A tryptophan on one of the target's helices, flanked by a phenylalanine, a tyrosine and a methionine, gave this site a hydrophobic centre, with serines and charged residues around it. The target was a nucleolar protein NOP52 variant from Hypocreales, possibly a single domain of it, and the binder was a nanobody of 120 residues.

Target sequence: MAATALPFIRNLASSNSKLRTQSISTLESYLSTRQTLPRDEAQKLWTGLFYALWMSDRARAQQHLADRIASLAPPDAGLESWYASFWEVISRQWSSIDALRLDKFLLLVRRLLAAQVRWAVRSGEFGLVAGVLKC

Starting nanobody: QVQLQESGGGLVQAGGSLRLSCAASGRTSGTNTMAWFRQTPGKEREFVAAIAWSGGSTLYADSVKGRLTISRGNAKNTVSLQMNVLKPDDTAVYYCAAAAPTDDDYIFYWGQGTQVTVSS

The predicted pose of the binder on its target:
């Protein structure tokens, strides 16, 4: 399982857009089957995705990559771990985001928050977003 | 279009230090970020550290924070990786990389790599 994150990180840093697209599709497929997602695994995945997004700094490429990343999700049973890990990684690495990169990370944050809110609404459990507001 | 040459690798005992350097040449004006990656046999290349030319922001992998430091070198278009308190797990080929953004994507240029071996 950890090996999946390593090819993903390398291919996201690739100059070949086909390899980047393939890596995200592979991760999407992997996540779609994960009824359980350990917190440490989710943190490794978000760490790799953070690095990949940070390395991309053109507005159009940034928005496209951020949108692809924002659409990634496991089934609902794994979402608590997925969202919690996102906030941990983004908070830990926030100081690394300079002005050139801010817009793409703000896009990612807005989309992840919206997804988390939609999840809380459909599940009826608004406590699922409370930790985010403390960040 | 961009050529990268790493130097400074070698053999060092655990707890020791090394300083890697990377010089970029060619059409470097389009690059905005320099990075270090490393690779051990049988594994994929892993991110180590990056530095943005504009503003000098840095990003580190969690496994190296506090021990490795990326910085601009003294010479034009160079970056350095100061590696302290080295562990056997740091043994790898270290690659310098430069990112050049395009309208829809980015291009990564890679160096040939320099071997770092940490013995116990």
């Amino acid at each position: 399982m950890a090996a999946t994150a390593l090819p993903f990180i390398r291919n996201l840093a690739s100059s070949n857009s086909k390899l980047r697209t393939q890596s995200i599709s592979t991760l999407e497929s992997y996540l779609s089957t994960r009824q359980t997602l350990p917190r440490d695994e989710a943190q490794k995945l978000w760490t790799g995705l953070f690095y990949a997004l940070w390395m991309s700094d053109r507005a159009r490429a940034q928005q496209h990559l951020a949108d692809r990343i924002a659409s990634l999700a496991p089934p609902d049973a794994g979402l608590e771990s997925w969202y919690a890990s996102f906030w941990e990684v983004i908070s830990r690495q926030w100081s690394s985001i300079d002005a050139l990169r801010l817009d793409k990370f703000l896009l990612l944050v807005r989309r992840l928050l919206a997804a988390q809110v939609r999840w809380a609404v459909r599940s009826g459990e608004f406590g699922l977003v409370a930790g985010v507001l403390k960040c | 279009q961009v050529q990268l040459q790493e130097s400074g690798g070698g053999l060092v005992q655990a707890g020791g230090s090394l300083r890697l350097s990377c010089a970029a040449s060619g059409r470097t004006s389009g690059t905005n970020t320099m990075a270090w990656f490393r690779q051990t046999p049988g594994k994929e290349r892993e991110f180590v550290a990056a530095i943005a030319w504009s503003g000098g922001s840095t990003l580190y992998a969690d496994s190296v924070k506090g021990r490795l430091t990326i910085s601009r070198g003294n010479a034009k278009n160079t970056v350095s990786l100061q590696m302290n308190v080295l562990k056997p797990d740091d043994t790898a080929v270290y690659y310098c990389a430069a990112a050049a953004p395009t309208d829809d994507d980015y291009i990564f240029y890679w160096g040939q790599g320099t071997q770092v071996t940490v013995s116990s």

Residues are numbered sequentially along each chain, without an antibody numbering scheme. Every structure and outcome here came from computer prediction, and none was measured in an assay.

In the starting model, the binder's Thr33, Ala50 and Leu59 lay against that tryptophan, Trp54, while the binder's Phe47 covered the target's Tyr51 and Met55. The CDR3 loop reached the target's Ala13, Ser15, Arg20, Ser56 and Asp57. Each mutant was built on the best design so far and compared with it.

The first mutant, p.Asp105Arg, reversed the charge of a CDR3 residue that formed a salt bridge with the target's Arg20. It was predicted to be deleterious, and the starting design was kept. The model could not place this mutant with confidence. A plausible reason is that an attraction to Arg20 had become a repulsion between arginines.

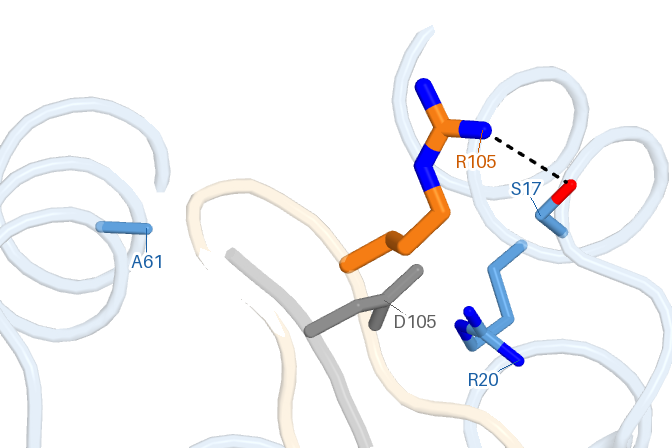
The p.Asp105Arg change near the target's Ser17, Arg20 and Ala61, with the old side chain gray, the new one orange and target residues blue. These views use one predicted model apiece and draw its polar contacts as dashes; the discussion ignores those that don't recur across predictions.

In CDR1, p.Met34Leu was paired with p.Ala35Tyr. Met34 had no stable contact with the target, and Ala35 only grazed the target's Met55. The modelled interface improved, and this mutant became the best design so far. Leu34 still made no lasting contact, but Tyr35 packed against Met55. The nanobody also shifted, so that its Asp105 hydrogen-bonded to the target's Ser17 and its Phe108 and Trp110 rested on the target's Ser15. The tyrosine probably filled space that alanine had left empty, although the two changes were not tested separately.

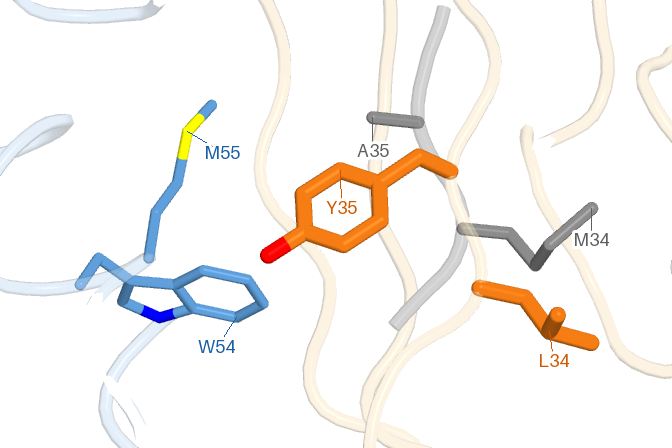
The p.Met34Leu and p.Ala35Tyr changes, with the target's Trp54 and Met55.

With p.Asp105Glu, the side chain now bonded to the target's Ser17 kept its charge and grew by one carbon. The change was predicted to be neutral and was not adopted. Glu105 had no persistent contact, while the binder's Ser57 gained one with the target's Ser96. The hydrogen bond to Ser17 therefore seemed dispensable, at least while the position stayed acidic.

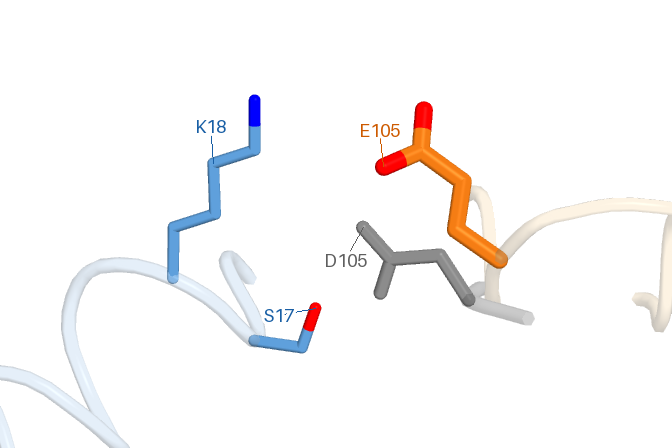
The p.Asp105Glu change beside the target's Ser17 and Lys18.

The next mutant combined p.Ser57His and p.Leu59Ile in CDR2. Ser57 had touched the target's Asp98, and Leu59 had sat against the target's aromatic cluster of Phe50, Tyr51 and Trp54. The pair was predicted to impair binding severely and was discarded. No reliable complex emerged. Isoleucine branches closer to the backbone than leucine and may have fitted the rings poorly, but this mutant alone could not separate that effect from the histidine's.

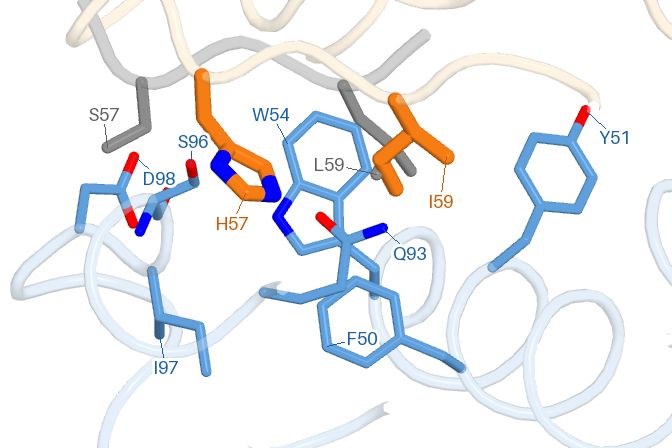
The p.Ser57His and p.Leu59Ile changes, with the target's Phe50, Tyr51, Trp54, Ser96 and Asp98.

The same p.Leu59Ile change was then joined by p.Ala52Leu, at a CDR2 alanine that lightly brushed the target's Asp98 and Arg101. The modelled interface deteriorated sharply, and neither change was kept. The nanobody's placement was again uncertain. Suspicion fell on the isoleucine common to both mutants, though a leucine crowding the charged residues could also have contributed.

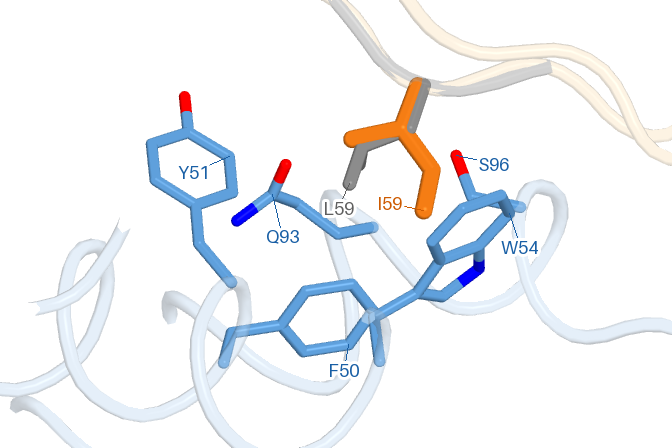
The p.Leu59Ile change laid onto the earlier pose, with the target's Phe50, Tyr51 and Trp54.

On its own, p.Leu59Phe offered an aromatic ring in place of the leucine that met the target's Phe50, Tyr51 and Trp54. It was predicted to be strongly deleterious, so leucine stayed. The model found no convincing way to dock this mutant. Aromatic rings often pack well together, but this space apparently suited leucine's shape better than a larger, flat side chain.

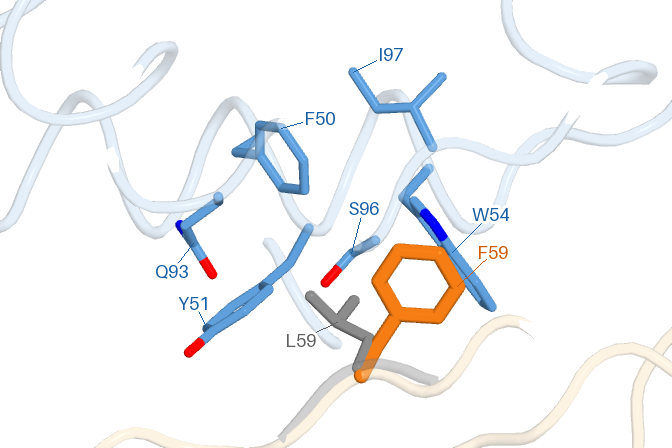
The p.Leu59Phe change superimposed on the earlier pose, among the target's Phe50, Tyr51, Trp54 and Ser96.

Two polar residues came in with p.Ser57Gln and p.Leu59Ser, replacing the binder's contacts with the target's Asp98 and aromatic cluster, respectively. The prediction was a large impairment of binding, and the mutant was set aside. It had no dependable pose. Serine would probably leave the rings uncovered, while the glutamine's share in the result remained unknown.

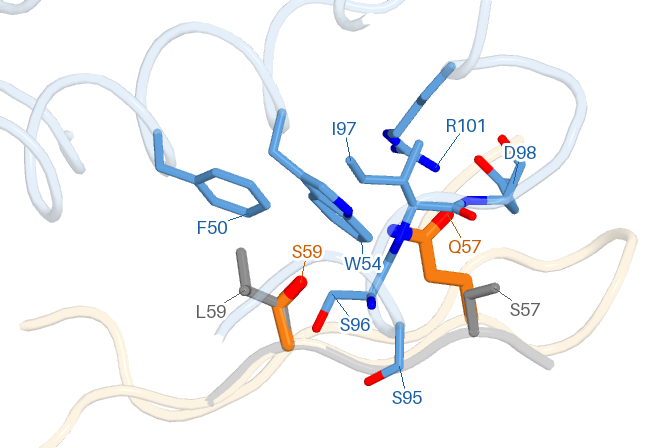
The p.Ser57Gln and p.Leu59Ser changes on the earlier pose, with the target's Phe50, Trp54, Ser96 and Asp98.

Another CDR2 change, p.Ala50Met, put a long, flexible side chain where a methyl group had rested on the target's Trp54. The modelled interface deteriorated greatly, and alanine was retained. No binding position could be assigned with confidence. The alanine presumably lay so close to the tryptophan that there was no room for more.

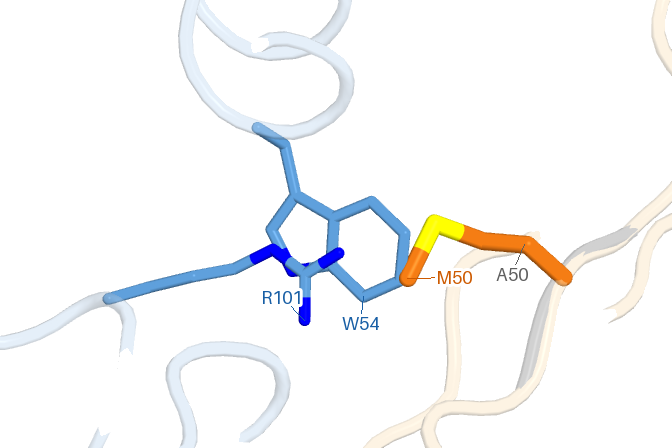
The p.Ala50Met change overlaid on the earlier pose, near the target's Trp54 and Arg101.

That alanine was also replaced in a mutant carrying p.Ala50Pro and p.Ser57Phe, the latter at the serine next to the target's Asp98. Together they were predicted to be highly deleterious and were dropped. The predicted complex was too uncertain to read contacts from. Proline could have distorted the strand facing Trp54, or phenylalanine could have been too bulky for its polar surroundings.

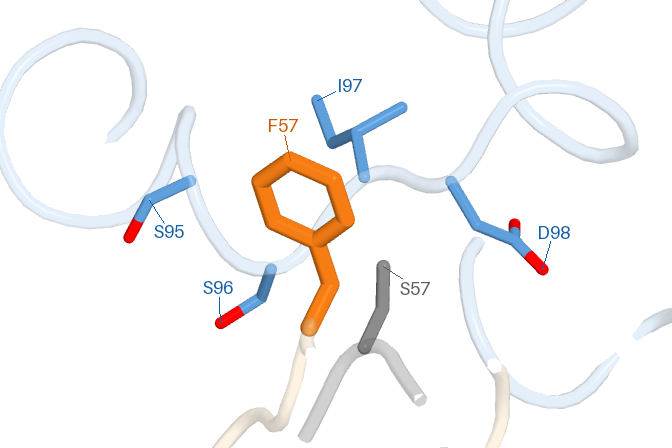
The p.Ser57Phe change placed on the earlier pose, with the target's Ser95, Ser96, Ile97 and Asp98.

The single change p.Leu59Pro exchanged the leucine on the target's aromatic cluster for a compact, rigid residue. This was predicted to impair binding heavily, and the best design so far stood. The nanobody had no well-defined position on the target. Proline has a shorter reach and no backbone amide hydrogen, so it may have disturbed both the packing and the strand.

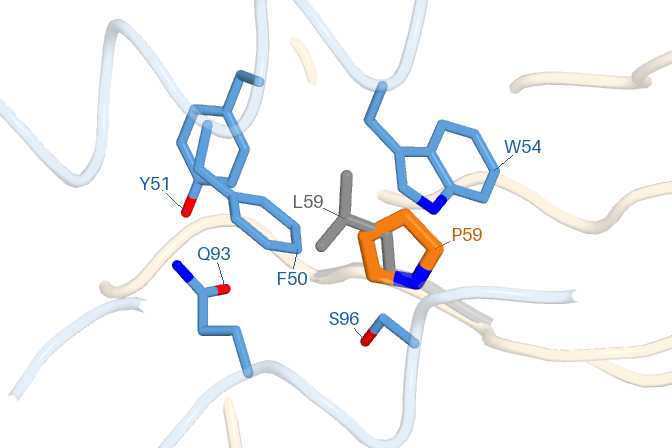
The p.Leu59Pro change laid onto the earlier pose, facing the target's Phe50, Tyr51 and Trp54.

A further mutant coupled p.Leu59Tyr, at the same aromatic contact, with p.Phe108Val, at a CDR3 residue lying on the target's Ser15. The modelled interface deteriorated markedly, and both changes were abandoned. No trustworthy pose was obtained. Tyrosine probably shared phenylalanine's poor fit at position 59, so the result said little about valine at 108.

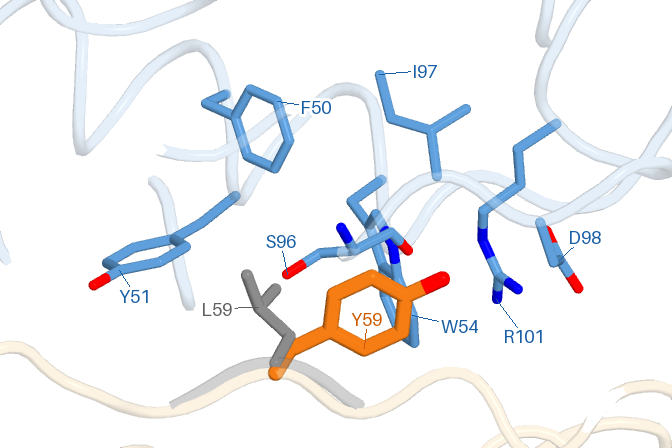
The p.Leu59Tyr change superimposed on the earlier pose, with the target's Phe50, Tyr51 and Trp54.

With p.Phe108Tyr, the ring on the target's Ser15 acquired a hydroxyl group. The change was predicted to be strongly beneficial and was carried into the best design so far. Tyr108 still packed against Ser15. Elsewhere, the binder's Ser57 met the target's Ser96, and its Asp104 gained a backbone hydrogen bond with the target's Arg58. Its Lys65 also came near the target's Arg92, an unfavorable pairing of like charges. The contacts of Tyr108 itself did not explain so large a gain.

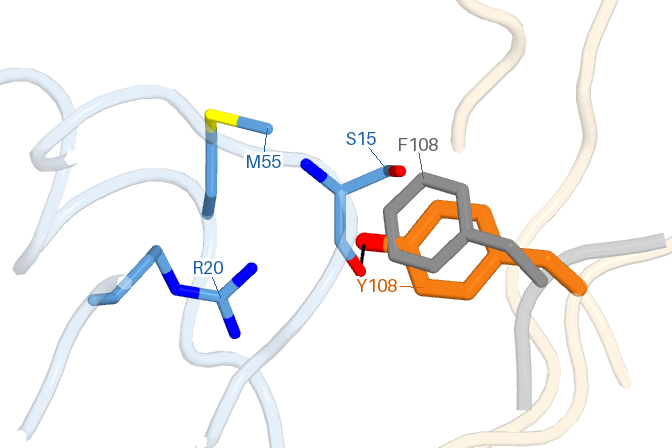
The p.Phe108Tyr change, with the target's Ser15, Arg20 and Met55.

Nearby in CDR3, p.Tyr106Arg put a positive charge in place of a ring that packed against the target's Ser17, Ser56 and Arg58. The modelled interface was essentially unchanged in quality, and the arginine was not taken forward. Arg106 only skimmed the target's Ser15. Since the old packing was lost at no clear cost, the tyrosine had probably contributed little.

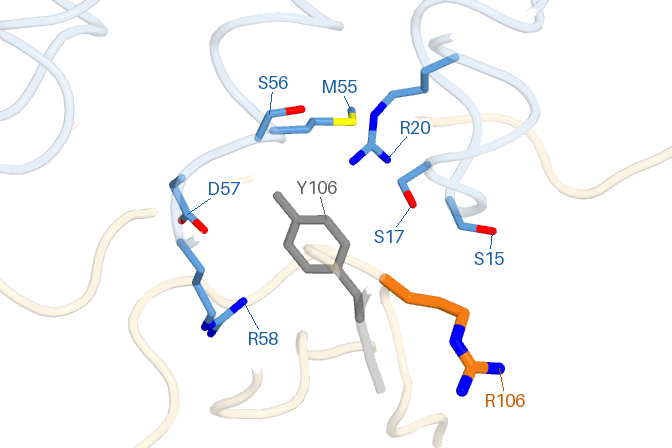
The p.Tyr106Arg change, with the target's Ser15, Ser17, Arg20, Ser56 and Arg58.

The opposite charge was introduced by p.Tyr106Glu, replacing the same ring against the target's Ser17, Ser56 and Arg58. It was predicted to improve binding, giving a new best design so far. Glu106 formed a salt bridge with the target's Arg20, packed against Ser56 and Asp57, and hydrogen-bonded to the backbone of Asp57 and Arg58. The binder's Asp104 lost its bond to Arg58, but its Thr102 and Asp103 paired backbone to backbone with the target's Ala59 and Arg60, and Asp103 also packed against Arg60. A carboxylate can both attract arginine and accept bonds from backbone amides, which likely helped settle CDR3 along this target loop.

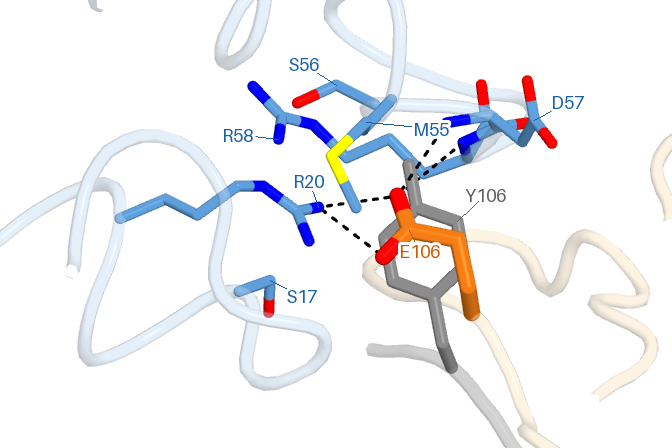
The p.Tyr106Glu change, with the target's Arg20, Ser56, Asp57 and Arg58.

The changes p.Tyr35Asn and p.Thr102Ser then shortened two side chains. Tyr35 had come to cover the target's Trp54 and Met55, and Thr102 held the backbone bond to the target's Ala59. The mutant was predicted to be severely deleterious and was rejected. Asn35 hardly reached Met55, and Ser102, no longer bonded to Ala59, just grazed the target's Arg58. The binder's Thr33 lost its hydrogen bond to the target's Arg101, and its Leu59 left the target's Ser96. The binder's Phe47 moved from the target's Tyr51 to Met55, while its Asp62 gained a hydrogen bond to Tyr51. Lost hydrophobic packing was a likely cause, though the serine may have shared in it.

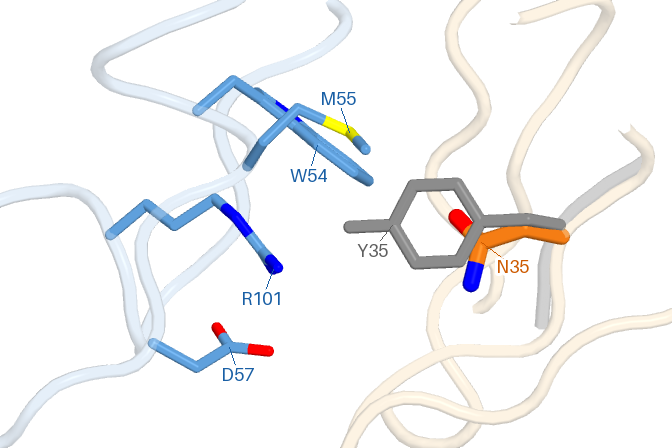
The p.Tyr35Asn change, with the target's Trp54, Met55, Asp57 and Arg101.

Tested alone, p.Ser57His enlarged the CDR2 residue that now rested on the target's Ser96. It was predicted to be neutral, and serine remained. His57 kept that contact and extended to the target's Ile97 and Asp98, so more contact did not bring a better prediction. This tolerance suggested that isoleucine had caused the earlier loss with p.Ser57His and p.Leu59Ile, although the rest of the binder had changed since then.

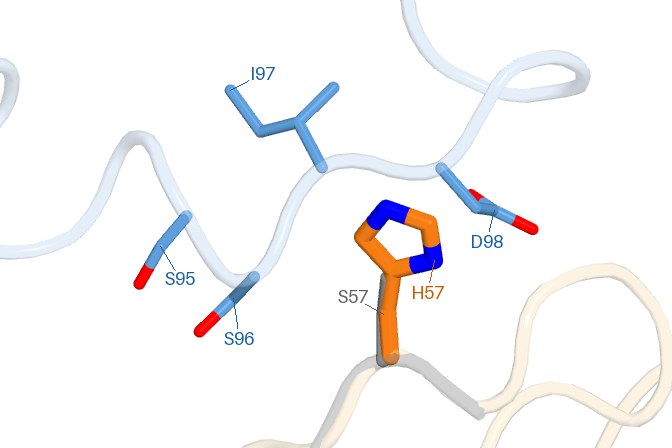
The p.Ser57His change beside the target's Ser95, Ser96, Ile97 and Asp98.

The best design overall carried p.Met34Leu, p.Ala35Tyr, p.Tyr106Glu and p.Phe108Tyr. Its interface was modelled with confidence, and it was predicted to bind far better than the starting nanobody.

Final nanobody: QVQLQESGGGLVQAGGSLRLSCAASGRTSGTNTLYWFRQTPGKEREFVAAIAWSGGSTLYADSVKGRLTISRGNAKNTVSLQMNVLKPDDTAVYYCAAAAPTDDDEIYYWGQGTQVTVSS

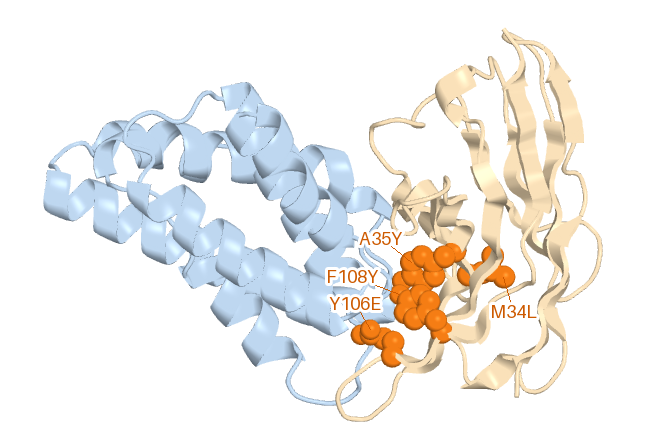
The whole final complex, with the target pale blue, the binder pale orange and side chains that differ from the start as orange spheres.

Against this target, the predictions favored close shape matching around Trp54. On the binder, that meant a small alanine at 50 and a leucine at 59 against the target's Phe50, Tyr51 and Trp54, with Thr33 alongside bonding to the target's Arg101. They also favored tyrosine at 35, over the target's Trp54 and Met55, though that position was only ever changed together with another.

On the polar side, the predictions favored an acidic CDR3, with glutamate at 106 engaging the target's Arg20 and the backbone of Asp57 and Arg58. In the final model, the binder's Asp104 added a salt bridge to the target's Arg60. Tyrosine was preferred to phenylalanine at 108, over the target's Ser15, while position 57 accepted serine or histidine and position 105 either acid. The changes to avoid, according to the predictions, were arginine at 105, extra bulk at 50 and replacement of Leu59, since every mutant lacking that leucine fared far worse.